Designing a nanobody against 14 kDa phosphohistidine phosphatase

The target is a vertebrate 14 kDa phosphohistidine phosphatase, an enzyme that removes phosphate from phosphorylated histidines. The site of interest spans a helix face and the neighbouring strand and loops, and the binder is a 126-residue nanobody.

Target sequence: MADALSKVPDVDIDPEGVSKYIQVNLKVKGGNDHKVIVRGTKTAEYHNHIFQKVNPAMEALGLECNCLGGGKIDHNNTEKKLRVFGESTAYGKADHAVTVEKLKCVFKDYEITME

Starting nanobody: QVQLVESGGGLVQAGGSLRLSCAASGRTSSLLAMGWFRQAPGKEREIVGAIYLKTGKPYYADSVRGRVTISRDYAQNTVYLQMNSLKPEDTAVYYCAASKNGWNEDGPTEDDFDYWGQGTQVTVSS

Folding the sequences together gives this model.
């Protein structure tokens, strides 16, 4: 239901470094409620490795995942800067503007850019 | 479960062209990529090429680069292998394969593919 979606953080990225990231649409099984989430880690060799971790966790909550695309996030925690860029070979380029808006909700004192 | 069906094999003269097709059916929503392998008599099976279904980004083995083109019809879950300037050395059984996970920067290997077709014979005569 809508409560399951509210329990999932909109953004989960590493605290620093250049990470691969994916943009995922979460939809409640059997309903119309949905939202976009951002997931990234610098330890992923490929974008699909991130999806392989996210998908089972969301399925356990009764949520369907659809990967909308990917890219990279350069997280400079010291200077409080985020840069969103690039694309996934497998999933295509995410709509980075959506990712930036999600990041602004979490990182309110950051300079956040995209290319 | 995913099923792969190849078609388009046959006999062709050296210098000629042939187009192979592979249709995927079943639980195809989990597939990230499809590709083609071949096995000549007495040899190990080798990659010919592969393609990521959503992006259309291809990979080609060096032995066939410039002579083959892989394309896909995403709506039909179908992948094509266009082979040109065929040589007798291209004689082999050609297998369609599909991958749930894709591959790393070294390129696709057999271990990256989860589902396999039965194969279609291509014979190139001199």
């Amino acid at each position: 239901m809508a409560d399951a979606l509210s329990k999932v953080p909109d953004v989960d990225i590493d605290p620093e470094g250049v990470s691969k990231y994916i943009q995922v649409n979460l939809k409640v099984k059997g309903g119309n409620d949905h939202k976009v989430i951002v997931r990234g880690t610098k330890t992923a060799e490929y974008h699909n490795h991130i999806f392989q971790k996210v998908n089972p966790a969301m399925e356990a909550l009764g949520l369907e995942c659809n990967c909308l695309g990917g890219g990279k996030i350069d997280h400079n925690n010291t200077e409080k800067k985020l840069r969103v860029f690039g694309e996934s070979t497998a999933y295509g380029k995410a709509d980075h503007a959506v990712t930036v808006e999600k990041l602004k909700c979490v990182f309110k004192d950051y300079e956040i850019t995209m290319e | 479960q995913v099923q792969l069906v190849e078609s388009g094999g046959g006999l062709v003269q050296a210098g000629g062209s042939l187009r192979l097709s592979c249709a995927a059916s079943g639980r195809t929503s989990s597939l990230l990529a499809m590709g083609w392998f071949r096995q000549a008599p007495g040899k190990e099976r080798e990659i010919v090429g592969a393609i990521y279904l959503k992006t259309g980004k291809p990979y080609y083995a060096d032995s066939v680069r410039g002579r083959v083109t892989i394309s896909r019809d995403y709506a039909q879950n179908t992948v094509y292998l266009q082979m040109n300037s065929l040589k007798p050395e291209d004689t082999a059984v050609y297998y369609c394969a599909a991958s749930k996970n894709g591959w790393n920067e070294d390129g696709p290997t057999e271990d990256d593919f989860d589902y396999w077709g039965q194969g279609t014979q291509v014979t190139v005569s001199s």

All structures and binding outcomes here come from computation, not experiment. Residues are numbered sequentially along each chain, not by an antibody scheme.

At the start, the binder's CDR2 lies against a target loop. Binder Tyr52 rests on target Thr89 and Ala90, and binder Lys57 on Thr89. Binder Lys54 and Thr55 both contact target Tyr91 and hydrogen-bond to the target backbone, at Cys67 and Thr89 respectively. In CDR1, Leu32 sits against target Asn48, Ala90 and Tyr91. In CDR3, Asn101 makes a backbone hydrogen bond with target Asn48, and Asn104 leans on target Tyr46. Each mutant is built from, and compared with, the best design so far, called the baseline.

1. With D106G, the predicted interaction with the target is essentially unaffected. Asp106 in CDR3 has no lasting target contact, and the glycine only grazes target Tyr46. Binder Asn104 gains a hydrogen bond and packing with target His49, and binder Glu105 settles against Tyr46, but these bring no net advantage. The baseline stays.

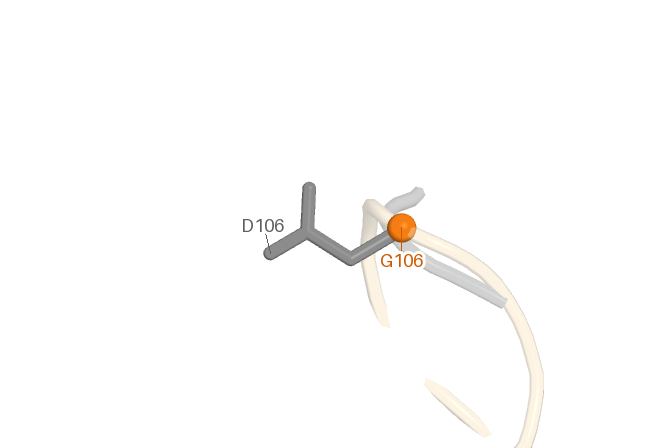
D106G, with the old binder laid onto the new pose, the old side chain gray and the new residue orange; target residues, blue in close-ups, are too distant to appear here. These views use one predicted model apiece and draw its polar contacts as dashes; the text follows the consensus of the predictions, so the two can differ.

2. Between the baseline and the T55H+K57H mutant, the better predicted binder is the baseline. These CDR2 mutations replace residues that touch target Thr89, and the mutant has no reliable pose. Histidine rings may fit poorly against this loop, though neither mutation can be blamed individually.

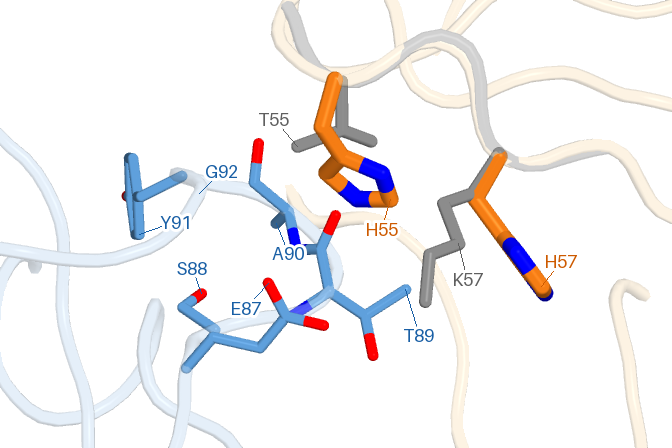
T55H+K57H laid onto the earlier pose, beside target Glu87 through Gly92.

3. K54F+T55S decreases the binder's predicted affinity and is dropped. Its placement is uncertain, so only chemistry can suggest why. Phenylalanine lacks the amine with which binder Lys54 can bond to the backbone of target Cys67, while serine keeps the hydroxyl of binder Thr55 but loses a methyl group that may rest on target Tyr91.

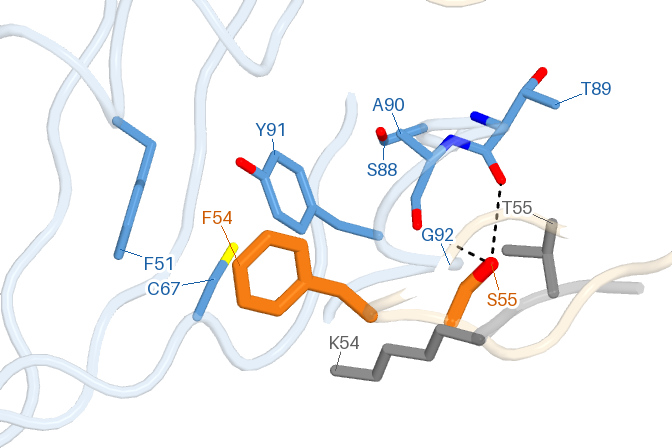
K54F+T55S with target Phe51, Cys67 and Ser88 through Gly92.

4. Computationally, the binder carrying T55P binds less favorably than the baseline. No dependable pose emerges, but this single mutation shows that binder position 55 matters in itself. Proline has neither a hydroxyl nor a backbone NH to offer target Thr89, and its ring may also distort CDR2.

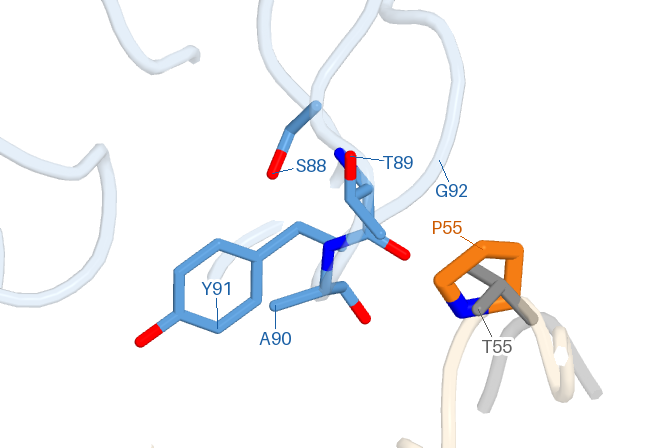
T55P laid onto the earlier pose, beside target Ser88 through Gly92.

5. Carrying T55R+D106L, the modelled complex appears less stable than the baseline. Its geometry is unresolved. Binder Asp106 has no steady contact to lose, so suspicion falls on the long arginine replacing Thr55 beside target Thr89 and Tyr91, although the CDR3 leucine may contribute.

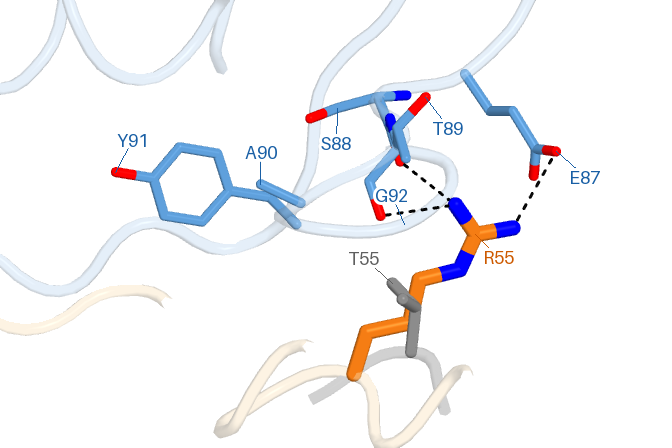
T55R with target Glu87 through Gly92.

6. With K54N+N104Q, the predicted interaction suffers. Asparagine may be too short to reach from CDR2 to target Cys67, and glutamine lengthens the CDR3 side chain lying on target Tyr46. Without a trustworthy pose, both ideas remain guesses. The starting design is still the baseline.

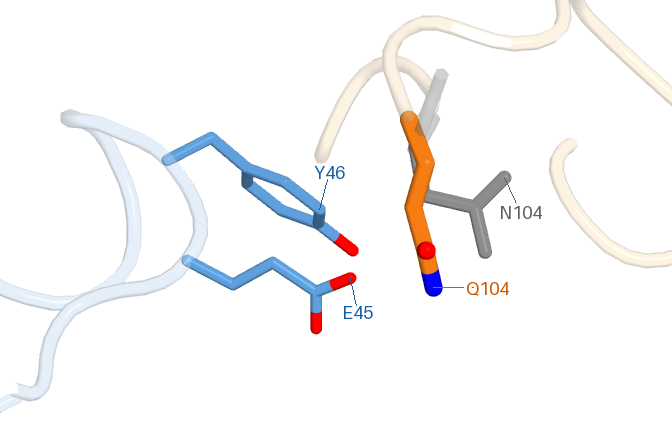
N104Q with target Glu45 and Tyr46.

7. Between the baseline and the L32A+N101I mutant, the better predicted binder is the mutant. The pose shifts, and binder Ala32 only brushes target Tyr91. Binder Ile101 lies against Phe51, Gln52 and Asn55 of the target helix, with a backbone hydrogen bond to target Tyr91 in place of the one to Asn48. Binder Arg27 gains a salt bridge with target Glu64, and binder Lys54 and Thr55 gain hydrogen bonds to the target backbone at Leu68 and Ala90, while binder Tyr52 leaves target Thr89. Plausibly, the smaller alanine makes room while isoleucine finds a hydrophobic seat, but their effects cannot be separated. Both enter the baseline.

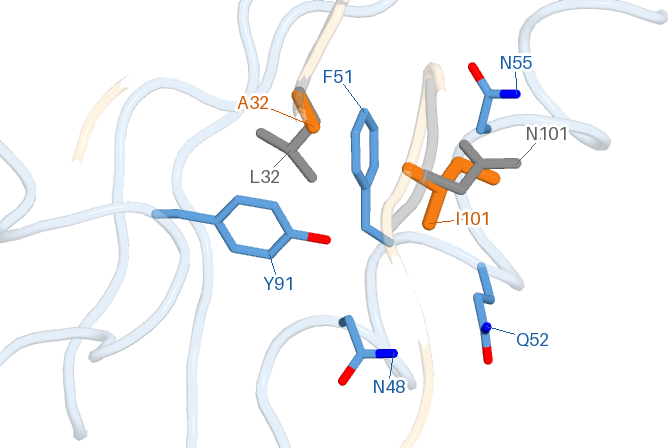
L32A+N101I, with the old binder laid onto the new pose, among target Asn48, Phe51, Gln52, Asn55 and Tyr91.

8. Y52T+T55P sharply decreases predicted affinity. The mutant cannot be placed with confidence. It removes the CDR2 ring resting on target Ala90, along with the threonine that now bonds to the backbone of target Thr89 and Ala90, so its hold on that loop probably weakens.

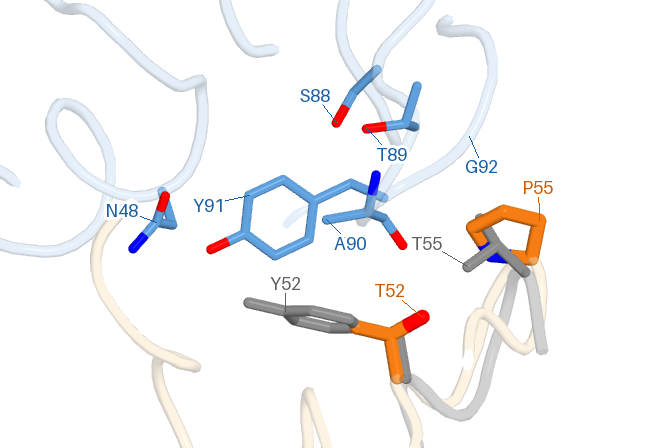
Y52T+T55P laid onto the earlier pose, with target Asn48 and Ser88 through Gly92.

9. Computationally, the T55S+K100S mutant binds far less favorably than the baseline. Serine cannot reproduce the salt bridge from CDR3 Lys100 to target Glu59, and binder position 55 again loses its methyl group. Either loss could matter, and there is no reliable pose to consult.

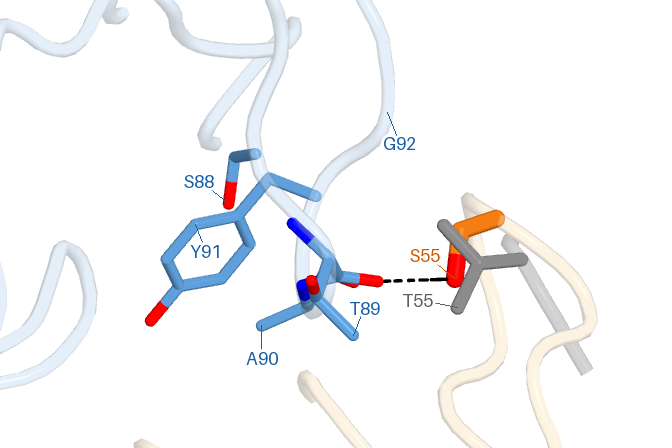
T55S with target Ser88 through Gly92.

10. Carrying K57R+G102L, the modelled complex appears much less stable than the baseline. Binder Lys57 and Gly102 only skim target Thr89 and Gln52, respectively, and the new pose is uncertain, so contacts do not explain the result. CDR3 may need glycine's small size or flexibility next to Ile101.

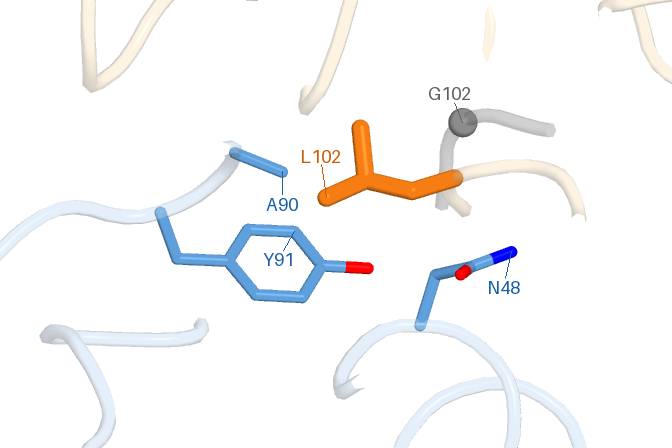
G102L laid onto the earlier pose, with target Asn48, Ala90 and Tyr91.

11. With Y52F+T55K, the predicted interaction suffers greatly. No convincing pose is found. Phenylalanine keeps the ring that meets target Ala90, so the long, charged lysine in place of binder Thr55 seems the likelier cause, though the lost tyrosine hydroxyl may also count. The baseline stands.

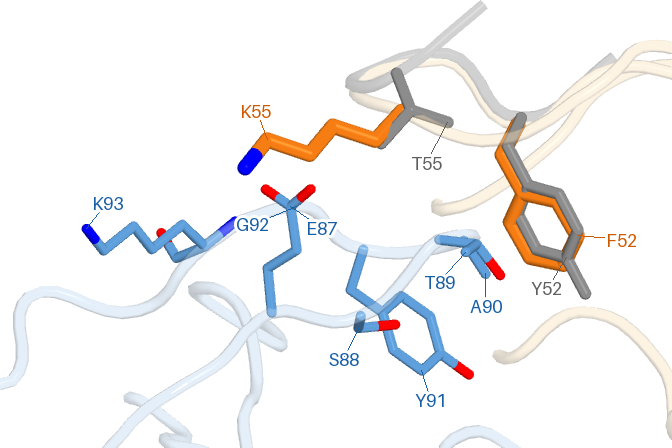
Y52F+T55K laid onto the earlier pose, beside target Glu87 through Lys93.

12. Of the baseline and the P58T+D112E mutant, the mutant is expected to bind better. Binder position 58, in CDR2, has no steady target contact before or after. In CDR3, Glu112 just reaches target Gln52, which the shorter aspartate does not. So faint a contact hardly explains the gain, and loop shape may play a part. Both mutations are kept.

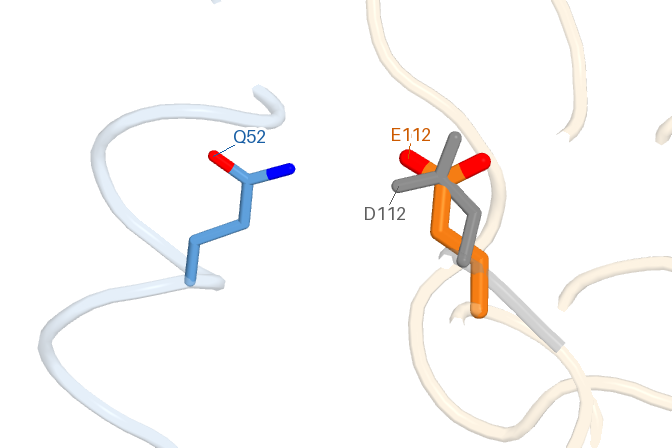
D112E with target Gln52.

13. I101W greatly decreases predicted affinity and is discarded. Binder Ile101 fits against target Phe51, Gln52 and Asn55, whereas the tryptophan mutant has no well-defined pose. Both side chains are hydrophobic, which suggests that the indole is too large or the wrong shape for this patch.

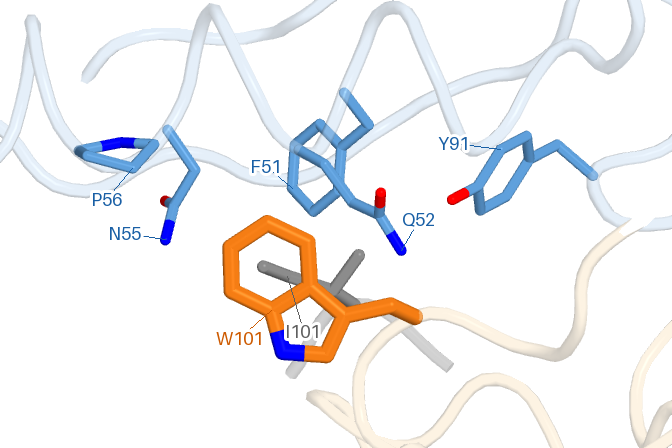
I101W with target Phe51, Gln52, Asn55, Pro56 and Tyr91.

14. Computationally, the binder carrying W103F binds far more favorably than the baseline. Trp103 in CDR3 makes a backbone hydrogen bond with target Asn48, which Phe103 merely grazes. However, Asn48 now bonds to binder Tyr52 and the backbone of binder Ile101, and Tyr52 also rests on target Tyr91. The smaller ring seems to help indirectly, by letting other residues settle against the target. W103F joins the baseline.

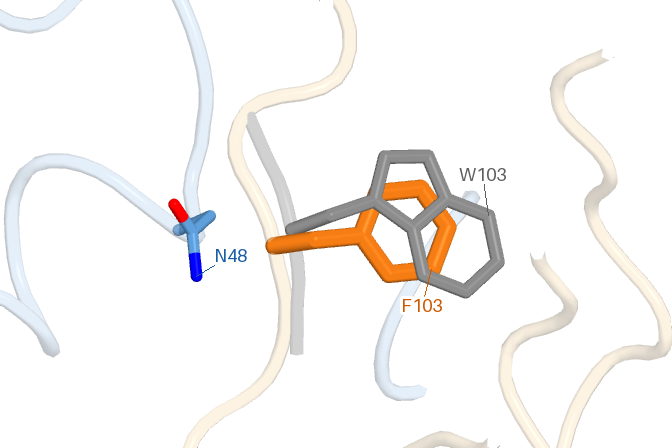
W103F with target Asn48.

15. Carrying K57S+T109S, the modelled complex appears more stable than the baseline. Ser57 in CDR2 touches target Thr89 as lightly as lysine does, CDR3 position 109 still has no steady contact, and binder Thr55 loses its packing against target Ala90. These contacts do not account for the improvement. Both mutations carry forward.

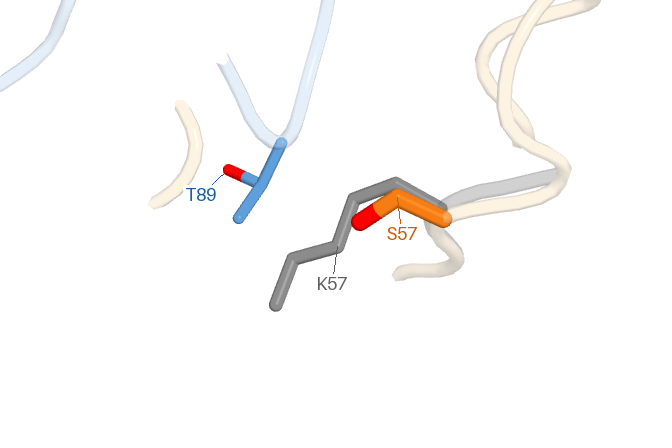
K57S with target Thr89.

16. With R27N+G102S, the predicted interaction suffers badly. Neutral asparagine cannot keep the salt bridge from CDR1 to target Glu64, and serine adds a side chain where binder Gly102 skims target Asn48. The pose is unreliable, and either mutation may be responsible.

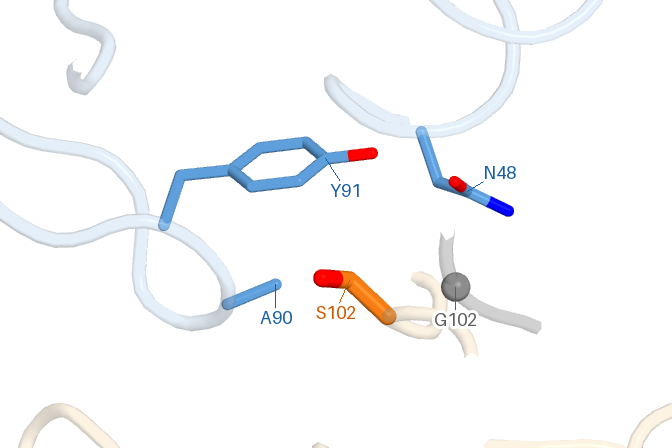
G102S with target Asn48, Ala90 and Tyr91.

17. Of the baseline and the N104G+E112D mutant, the baseline is by far the better predicted binder. Binder Glu112 by now hydrogen-bonds to target Gln52, a contact the shorter aspartate loses. Binder Asn104 lightly touches target Tyr46, Asn48, His49 and Gln52, while glycine grazes only Asn48. Binder Tyr52 also loses its bond to Asn48 and its packing against target Tyr91, suggesting that changes in CDR3 spread to CDR2. Binder Asp106 no longer crowds the like-charged target Glu45, but that relief evidently does not compensate.

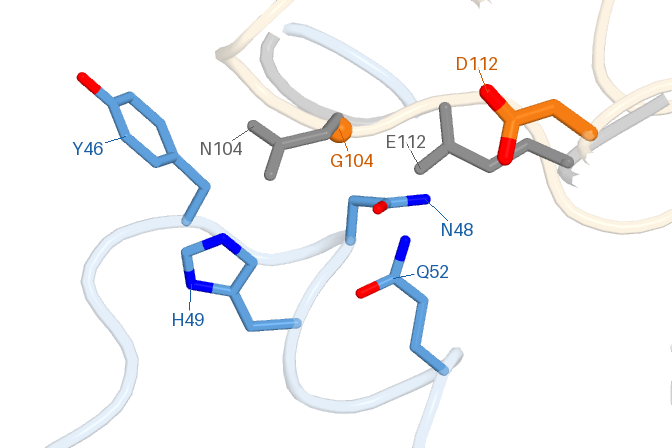
N104G+E112D with target Tyr46, Asn48, His49 and Gln52.

The best design overall is mutant 15, which carries L32A+K57S+P58T+N101I+W103F+T109S+D112E. It is predicted to bind far better than the start, with a confidently modelled interface.

Final nanobody: QVQLVESGGGLVQAGGSLRLSCAASGRTSSLAAMGWFRQAPGKEREIVGAIYLKTGSTYYADSVRGRVTISRDYAQNTVYLQMNSLKPEDTAVYYCAASKIGFNEDGPSEDEFDYWGQGTQVTVSS

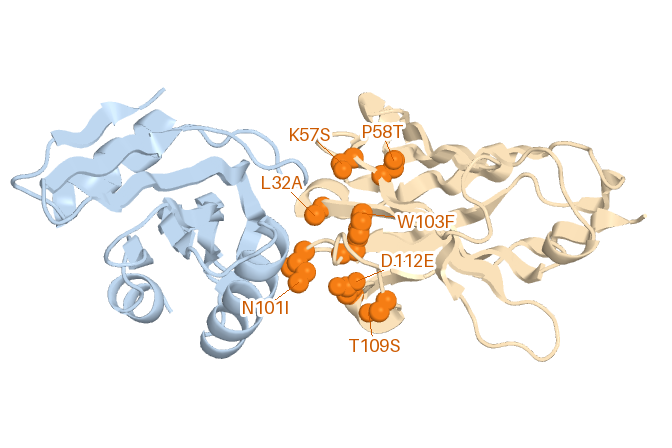
The whole final complex, with the target pale blue, the binder pale orange and side chains that differ from the start as orange spheres.

On the target helix, the predictions favor a medium-sized hydrophobic residue at binder position 101: isoleucine covers target Phe51, Gln52 and Asn55 while its backbone bonds to Asn48 and Tyr91. They also favor phenylalanine over tryptophan at binder position 103. Against the target loop from Thr89 to Tyr91, they favor a CDR2 that combines packing with hydrogen bonds, using compact Thr55, aromatic Tyr52, which also bonds to target Asn48, and long Lys54, which reaches the backbone of target Leu68.

Around this core, the favored design pairs positive binder Arg27 and Lys100 with target Glu64 and Glu59, reaches target Gln52 with binder Glu112, and rests binder Glu105 and Asp106 on target Tyr46. The clearest things to avoid in the binder are tryptophan at 101 or 103 and proline at 55. On the weaker evidence of paired mutations, the predictions also disfavor other replacements of Thr55, a side chain at Gly102, shortening Asn104 and Glu112, and removing the charges that form the salt bridges.